The target is a bacterial transcriptional activator domain-containing protein from Acidobacteriota.

Target sequence: MVAAILRQVVGRESESQADNALVSAFRSQIVRALGEGRWRFADHFCDKLLAEEPRNLEAWLLKGHLAWRHFHDTQAALNCFQRVVILGGFESSNEYVARARNSLAQLLEQLS

Starting nanobody, numbered sequentially along the chain: EVQLVESGGGLVQAGGSLRLSCVASGITYKLDAMAWYRQPPGNERDWVATIDDLITKYADSVKGRFTVSRDNAKNTLYLQMNSLEPEDTATYYCWDMIDDIWGQGTLVTVSS

A model of the two together, with the target as the first chain:
């Protein structure tokens, strides 16, 4: 029973192993670029990751912070954070949605 | 508002051990991509270790002696520091690489 249920859930949530490996590789490139302060490089690999997983909330959240804190592009930051909320659901308890709502609130307060 | 708070620093003799903690306060979220940095007195911040869901990496100077880990149920990141050397003397900072949030730091002093 439990094994069958887990297989059902995992199978539905699981994409092909090749796709997961590619996304994992892009994520590793992003994390490395962030640690090295290569913000444009991190943003580039976020775009590559999102081409594979367009609904990846972590990548959208990160692009928002890159735009806000490193590219100083307020409109791009707002668009990215709003994308997280839209994709994850406005009332969602998802932690990435909550983090995006917090960032949106701070950014909007900064602009007022 | 989310804050990162480091603790566990102190004075220790060479060869000793310390475990640092970094606790996320505010909303509960997964500590996805986190790093430890350290700032020796009078110097720039140096990378120590990075941890995310896929990889854990260490600076060559700490490899084999330091271990980073996390407990997402407690929103806590750990740095176990063994075989401490006087060169490890620094203020240690944790960094949430996705939200771009730094902790306040905890001082580690290693005496000979």
């Amino acid at each position: 029973m439990v094994a069958a249920i887990l297989r059902q859930v995992v199978g539905r949530e699981s994409e092909s192993q090749a796709d997961n490996a590619l996304v994992s590789a892009f994520r590793s490139q992003i994390v490395r670029a962030l640690g090295e302060g290569r913000w444009r490089f991190a943003d580039h690999f976020c775009d590559k990751l999102l081409a594979e997983e367009p609904r990846n909330l972590e990548a959208w959240l990160l692009k928002g912070h890159l735009a806000w804190r490193h590219f100083h592009d307020t409109q791009a930051a707002l668009n990215c954070f709003q994308r997280v909320v839209i994709l994850g659901g406005f009332e969602s308890s998802n932690e990435y949605v909550a983090r995006a709502r917090n960032s949106l609130a701070q950014l909007l307060e900064q602009l007022s | 508002e989310v804050q990162l708070v480091e603790s566990g620093g102190g004075l220790v003799q060479a060869g000793g051990s310390l475990r640092l903690s970094c606790v996320a306060s505010g909303i509960t979220y997964k500590l996805d991509a986190m790093a430890w940095y350290r700032q020796p007195p009078g110097n720039e911040r140096d990378w120590v270790a990075t941890i995310d869901d896929l990889i854990t990496k260490y600076a060559d100077s700490v490899k084999g002696r330091f271990t980073v880990s996390r407990d997402n149920a407690k929103n806590t990141l750990y740095l176990q520091m063994n075989s401490l050397e006087p060169e490890d003397t620094a203020t240690y900072y944790c960094w949430d690489m996705i939200d771009d949030i730094w902790g306040q730091g905890t001082l580690v002093t290693v005496s000979s």

All structures and outcomes here are computed predictions, and none comes from an experiment.

## Variant 1

Changing Y to T at position 29 (CDR1) and I to F at position 98 (CDR3) is computed to be strongly unfavorable. In the starting baseline, Y29 grazes target R99 and I98 rests against target E58 and L61. The variant has no reliable pose, so its contacts cannot explain the result.

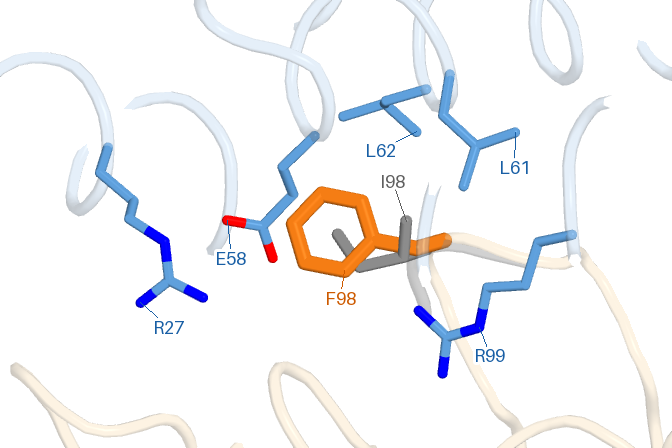
I to F at position 98 near target E58, L61 and L62, with the old side chain gray, the new one orange and target residues blue. Dashes in these pictures mark polar contacts in a single prediction; a bond that most other predictions lack is treated as absent in the text.

## Variant 2

The edits are D to V at position 32, D to L at position 53 and W to D at position 95. Together they are computed to be highly unfavorable, and the binder cannot be placed confidently. Valine cannot keep D32's salt bridge to target R99 or hydrogen bond to target Y96, and aspartate poorly replaces W95 against hydrophobic target L34 and W39. D53 only brushes target R27.

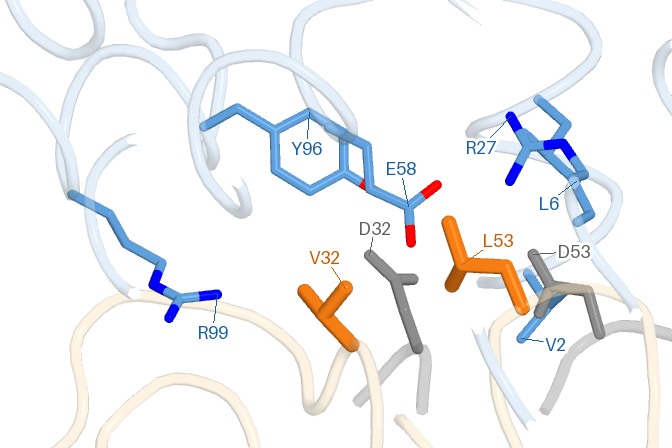
D to V at position 32 and D to L at position 53, with target R27, E58, Y96 and R99.

## Variant 3

Y to T at position 29 with M to F at position 97 is computed to be very unfavorable. CDR3's M97 lies against target V31 and L34, a nonpolar surface that could suit phenylalanine. With no dependable pose, neither edit can be singled out.

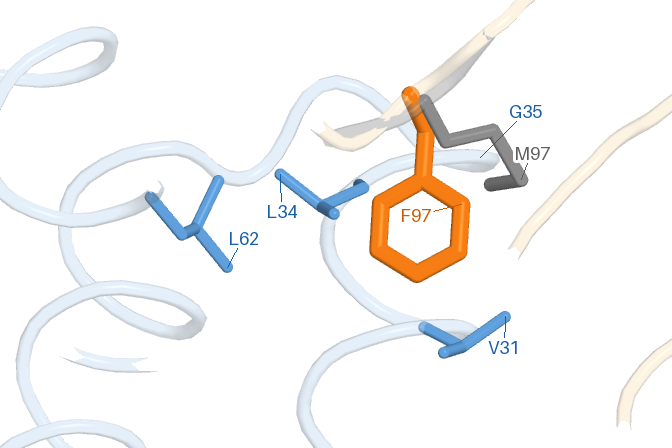
M to F at position 97, overlaid on the baseline pose, by target V31, L34 and L62.

## Variant 4

Three edits, I to D at position 27, D to Y at position 96 and D to N at position 100, are computed to be sharply unfavorable. The pose is uncertain. I27 packs against target A98 and R99, D96 forms a salt bridge with target R99, and D100 meets target R69 and H70. Removing acids beside these arginines may contribute.

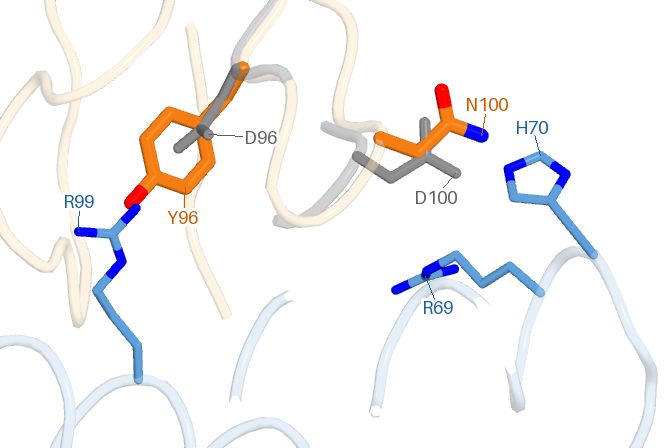
D to Y at position 96 and D to N at position 100, overlaid on the baseline pose, with target R69, H70 and R99.

## Variant 5

I to L at position 55 plus I to V at position 98 is computed to be strongly unfavorable, leaving no trustworthy pose. CDR2's I55 hardly reaches target S28. The shorter valine may cover target E58 and L61 less well than I98.

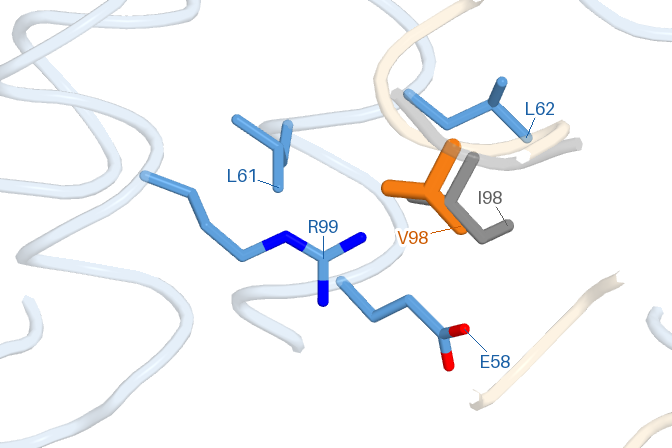
I to V at position 98 beside target E58, L61 and L62.

## Variant 6

With Y to Q at position 29 and M to Y at position 97, the result is computed to be very unfavorable. No clear binding mode emerges. The edits remove a ring near target R99 and bring a hydroxyl toward nonpolar target V31 and L34; either could matter.

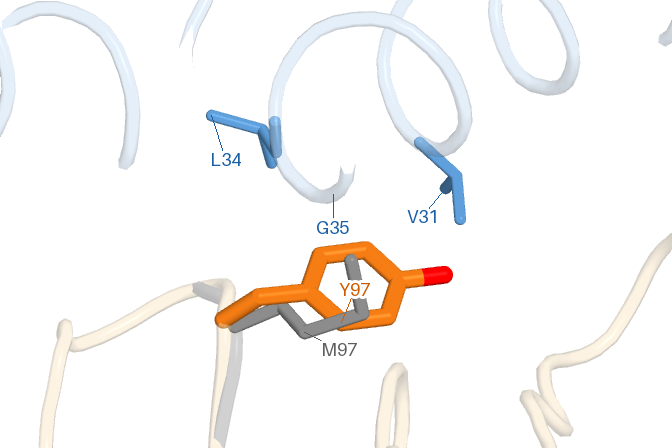
M to Y at position 97, overlaid on the baseline pose, near target V31 and L34.

## Variant 7

Combining K to E at position 57, M to F at position 97 and I to F at position 98 is computed to be strongly favorable. This becomes the baseline.

CDR2's K57 has no steady contact, whereas E57 forms a salt bridge with target R32, hydrogen-bonds to target S28 and touches target V31. The charge reversal plausibly turns repulsion into attraction. F97 trades target V31 for W39, L62, H65 and L66 while keeping L34. F98 leaves target E58, keeps L61 and adds L62, H65 and R99, with a backbone hydrogen bond to H65. Broad rings seem suited to this leucine-rich surface.

The pose shifts: framework W47 now meets target R32, G35 and E36, while D32 loses its salt bridge to target R99. Each phenylalanine fared badly alongside T29 earlier, so no single edit earns the credit.

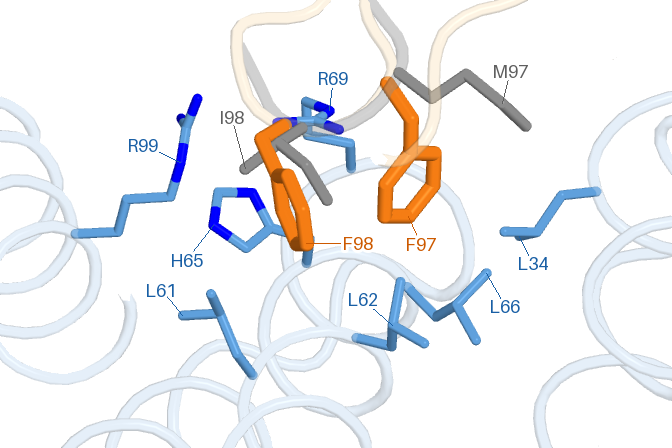
M to F at position 97 and I to F at position 98, with the old binder overlaid on the new pose, among target L34, L61, L62, H65 and L66.

## Variant 8

Y to T at position 29, D to N at position 53 and D to E at position 100 are computed to be highly unfavorable together. T29 loses Y29's packing against target R99, and N53 swaps a salt bridge with target R27 for a hydrogen bond to target Y96. E100 stays against target R69 and adds hydrogen bonds to H65 and H70, apparently too little compensation.

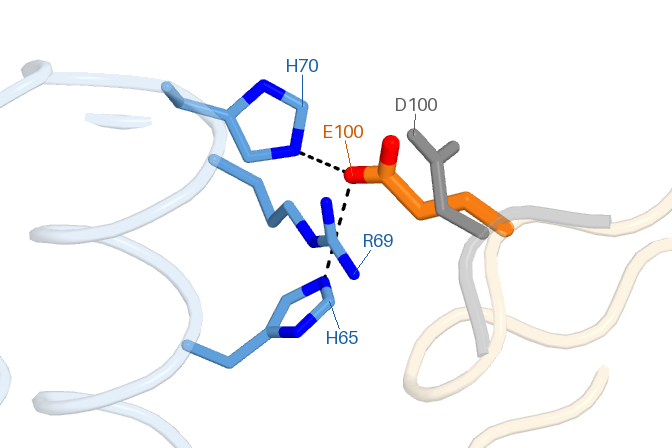
D to E at position 100 with target H65, R69 and H70.

## Variant 9

This variant changes K to R at position 30, D to E at position 52 and D to W at position 99, and is computed to be very unfavorable. R30 keeps a backbone hydrogen bond to target E95 but loses K30's salt bridge there. E52 repeats D52's contacts, including a salt bridge to target R27. W99 finds no steady partner where D99 pairs with target R99. The lost charge pairs are a likely cost.

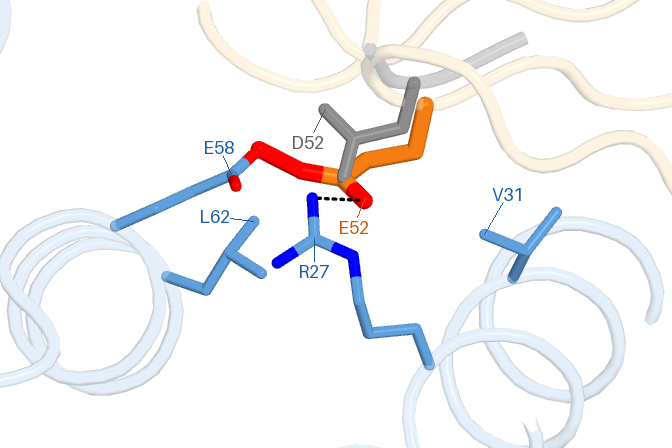
D to E at position 52 near target R27, V31 and E58.

## Variant 10

T to V at position 50, Y to P at position 58 and D to Y at position 99 are computed to be sharply unfavorable, with no credible pose. T50 packs against target V31, and Y58 makes a backbone hydrogen bond to target R32, which proline could disturb. Tyrosine cannot keep D99's salt bridge to target R99.

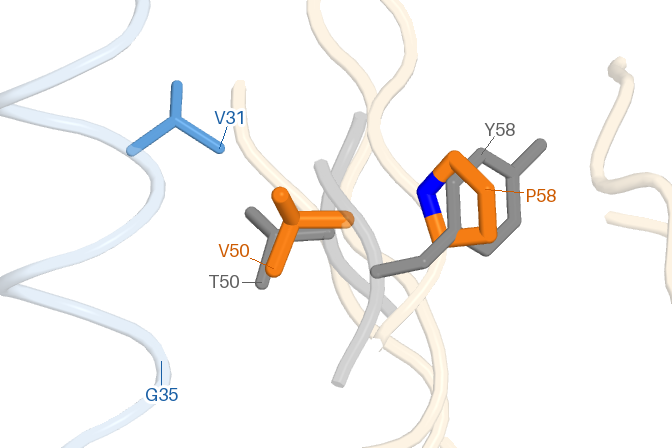
T to V at position 50 and Y to P at position 58, with target V31 and G35.

## Variant 11

Pairing I to L at position 55 with E to Y at position 57 is computed to be strongly unfavorable. The binder's placement is unresolved. In the baseline, I55 nestles against target R27, S28 and V31. Leucine changes that shape, while tyrosine removes the charge pairing E57 with target R32.

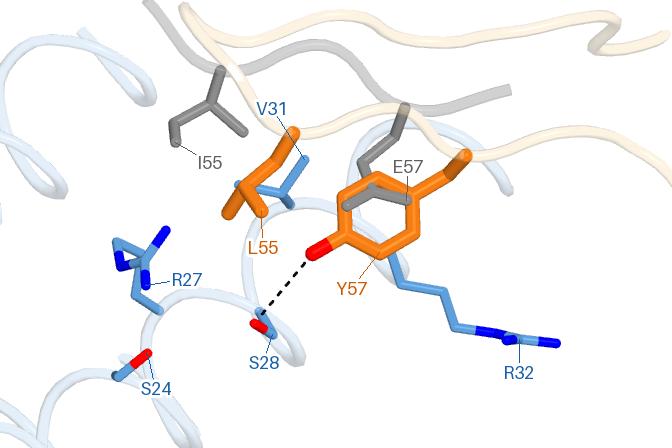
I to L at position 55 and E to Y at position 57, with target R27, S28, V31 and R32.

## Variant 12

F to I at position 97 and D to S at position 100 give a result computed to be highly unfavorable, without a reliable pose. Isoleucine probably cannot span target L34, W39, L62, H65 and L66 as F97 does, and serine removes the acid beside target R69.

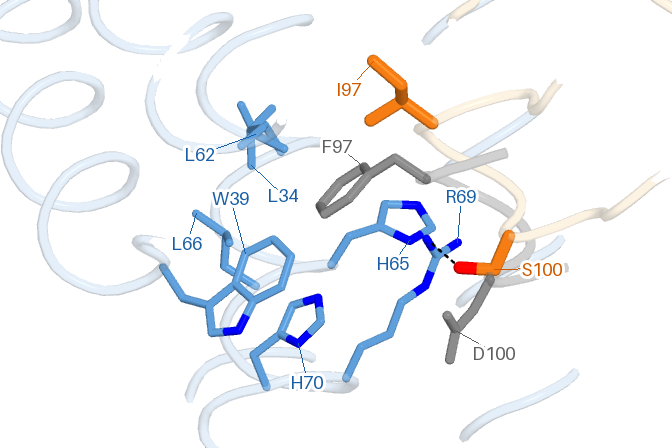
F to I at position 97 and D to S at position 100, with target L34, W39, L66 and R69.

## Variant 13

Y to T at position 29 with E to T at position 57 is computed to be very unfavorable. No pose is convincing. Threonine cannot replace E57's salt bridge to target R32, but T29, which removes the ring against target R99, also appears in other poor variants.

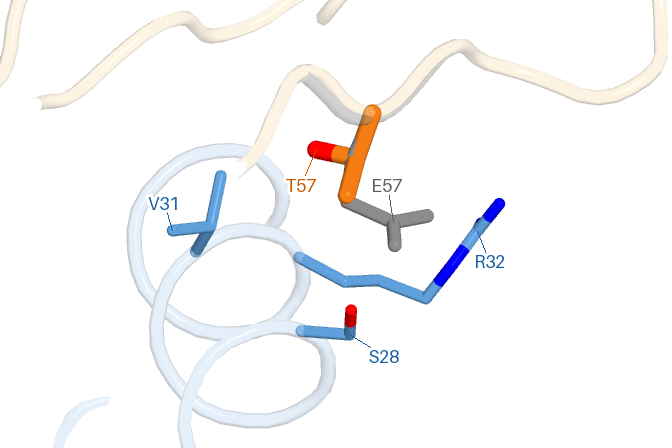
E to T at position 57, overlaid on the baseline pose, beside target S28, V31 and R32.

## Variant 14

Two CDR1 edits, I to L at position 27 and Y to H at position 29, are computed to be unfavorable. L27 loses I27's faint touch on target R99. H29 keeps the packing against that arginine, adds a hydrogen bond to it and reaches target E95. These contacts do not explain the decline.

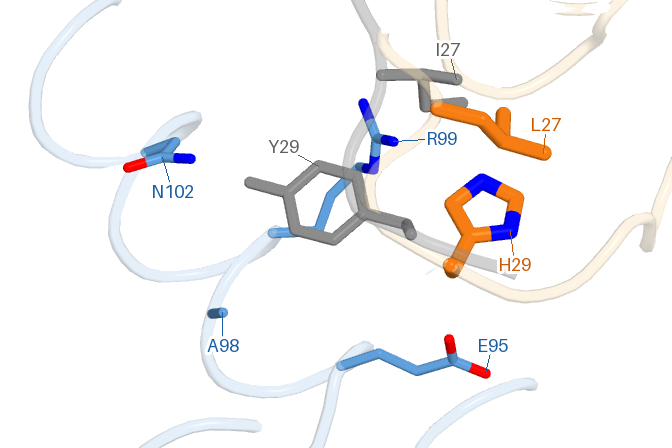
I to L at position 27 and Y to H at position 29, with target E95, A98 and R99.

## Variant 15

T to V at position 50 and D to Y at position 99 are computed to be strongly unfavorable, again with no dependable pose. Variant 10 therefore does not need its proline to fare badly. Losing the acid facing target R99 or the hydroxyl near target V31 could be responsible.

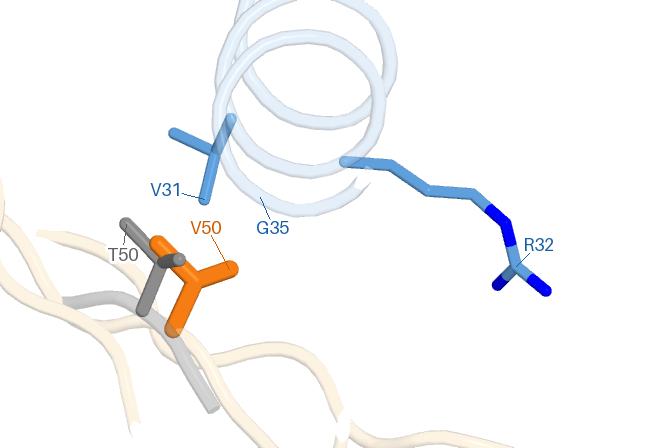
T to V at position 50 near target V31, R32 and G35.

## Variant 16

Y to T at position 29 plus D to E at position 100 is computed to be sharply unfavorable. As in variant 8, E100 hydrogen-bonds to target H65 and H70, while T29 leaves target R99, only grazing target E95. W95 again loses target W39. Keeping D53 does not rescue the pair.

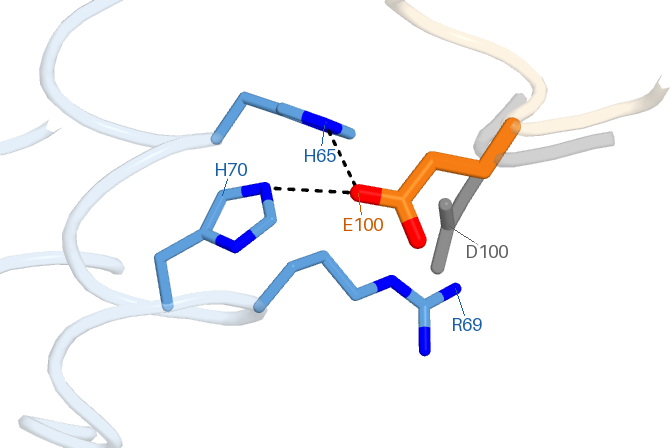
D to E at position 100 beside target H65, R69 and H70.

## Variant 17

Changing T to V at position 50 and F to W at position 97 is computed to be very unfavorable. The complex has no well-defined pose. Tryptophan may be too bulky for F97's site between target L34 and L66, although the edit beside target V31 clouds that reading.

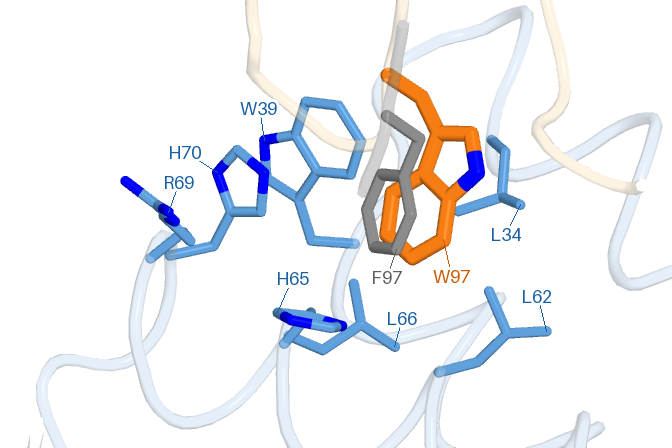
F to W at position 97 among target L34, W39, L62, H65 and L66.

## Variant 18

F to W at position 97 with D to E at position 100 is computed to be highly unfavorable. W97 retains target L34 and W39 but loses L62, H65 and L66, suggesting that the larger ring seats poorly. E100 gains a salt bridge with target R69, while W95 loses target W39.

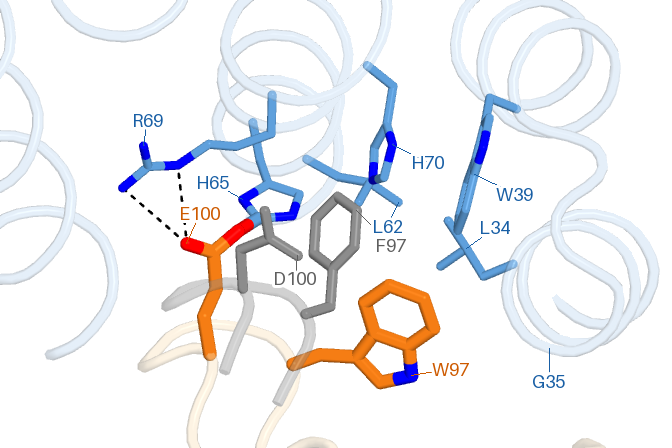
F to W at position 97 and D to E at position 100, with target L34, W39 and R69.

## Variant 19

D to S at position 32 with I to V at position 55 is computed to be favorable, and both edits carry forward. D32 hydrogen-bonds to target Y96 but sits near acidic target E58 and E95. Neutral S32 instead hydrogen-bonds to target E58, plausibly relieving repulsion, while D53 takes over the bond to target Y96. V55 keeps target R27 and V31 but lets go of S28. The edits' separate contributions are unknown.

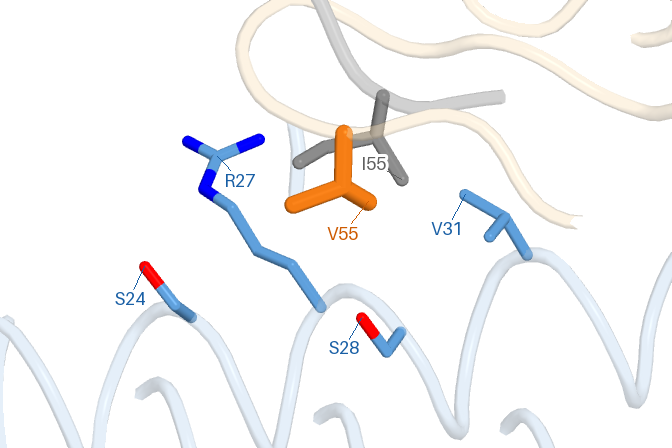
I to V at position 55 near target R27, S28 and V31.

## The resulting design

Variant 19 is the best overall. It carries S32, V55, E57, F97 and F98, has a confidently modelled interface and is computed to be much more favorable than the start.

Final sequence: EVQLVESGGGLVQAGGSLRLSCVASGITYKLSAMAWYRQPPGNERDWVATIDDLVTEYADSVKGRFTVSRDNAKNTLYLQMNSLEPEDTATYYCWDFFDDIWGQGTLVTVSS

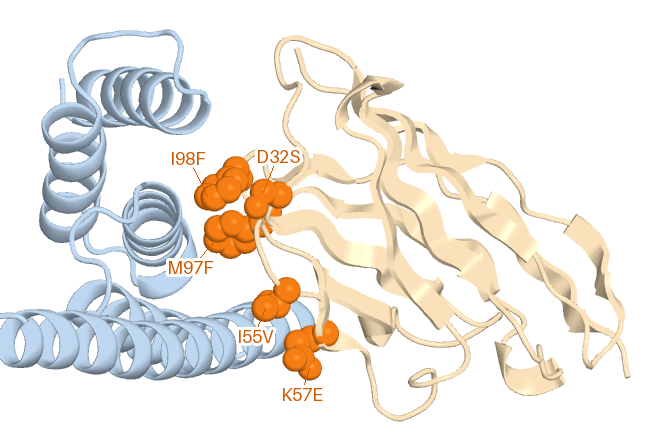
The whole final complex, with the target pale blue, the binder pale orange and side chains that differ from the start as orange spheres.

## What the target wants

The predictions favor phenylalanines at binder positions 97 and 98, covering the helical surface formed by target L34, L61, L62, H65 and L66. Framework Y37 and W47 lie against target G35, while T50 and V55 meet target V31.

Around this core, they favor acids facing the target's arginines: binder D52 with R27, E57 with R32, D96 and D99 with R99, and D100 with R69. Near the target's acidic E58, a small neutral hydrogen-bonding residue appears to suit binder position 32.

The predictions discourage replacing binder Y29, E57 or D99, putting isoleucine, tyrosine or tryptophan at position 97, and using valine at position 50 or glutamate at position 100, even where new contacts form. Every variant combines edits, so these preferences remain inferences.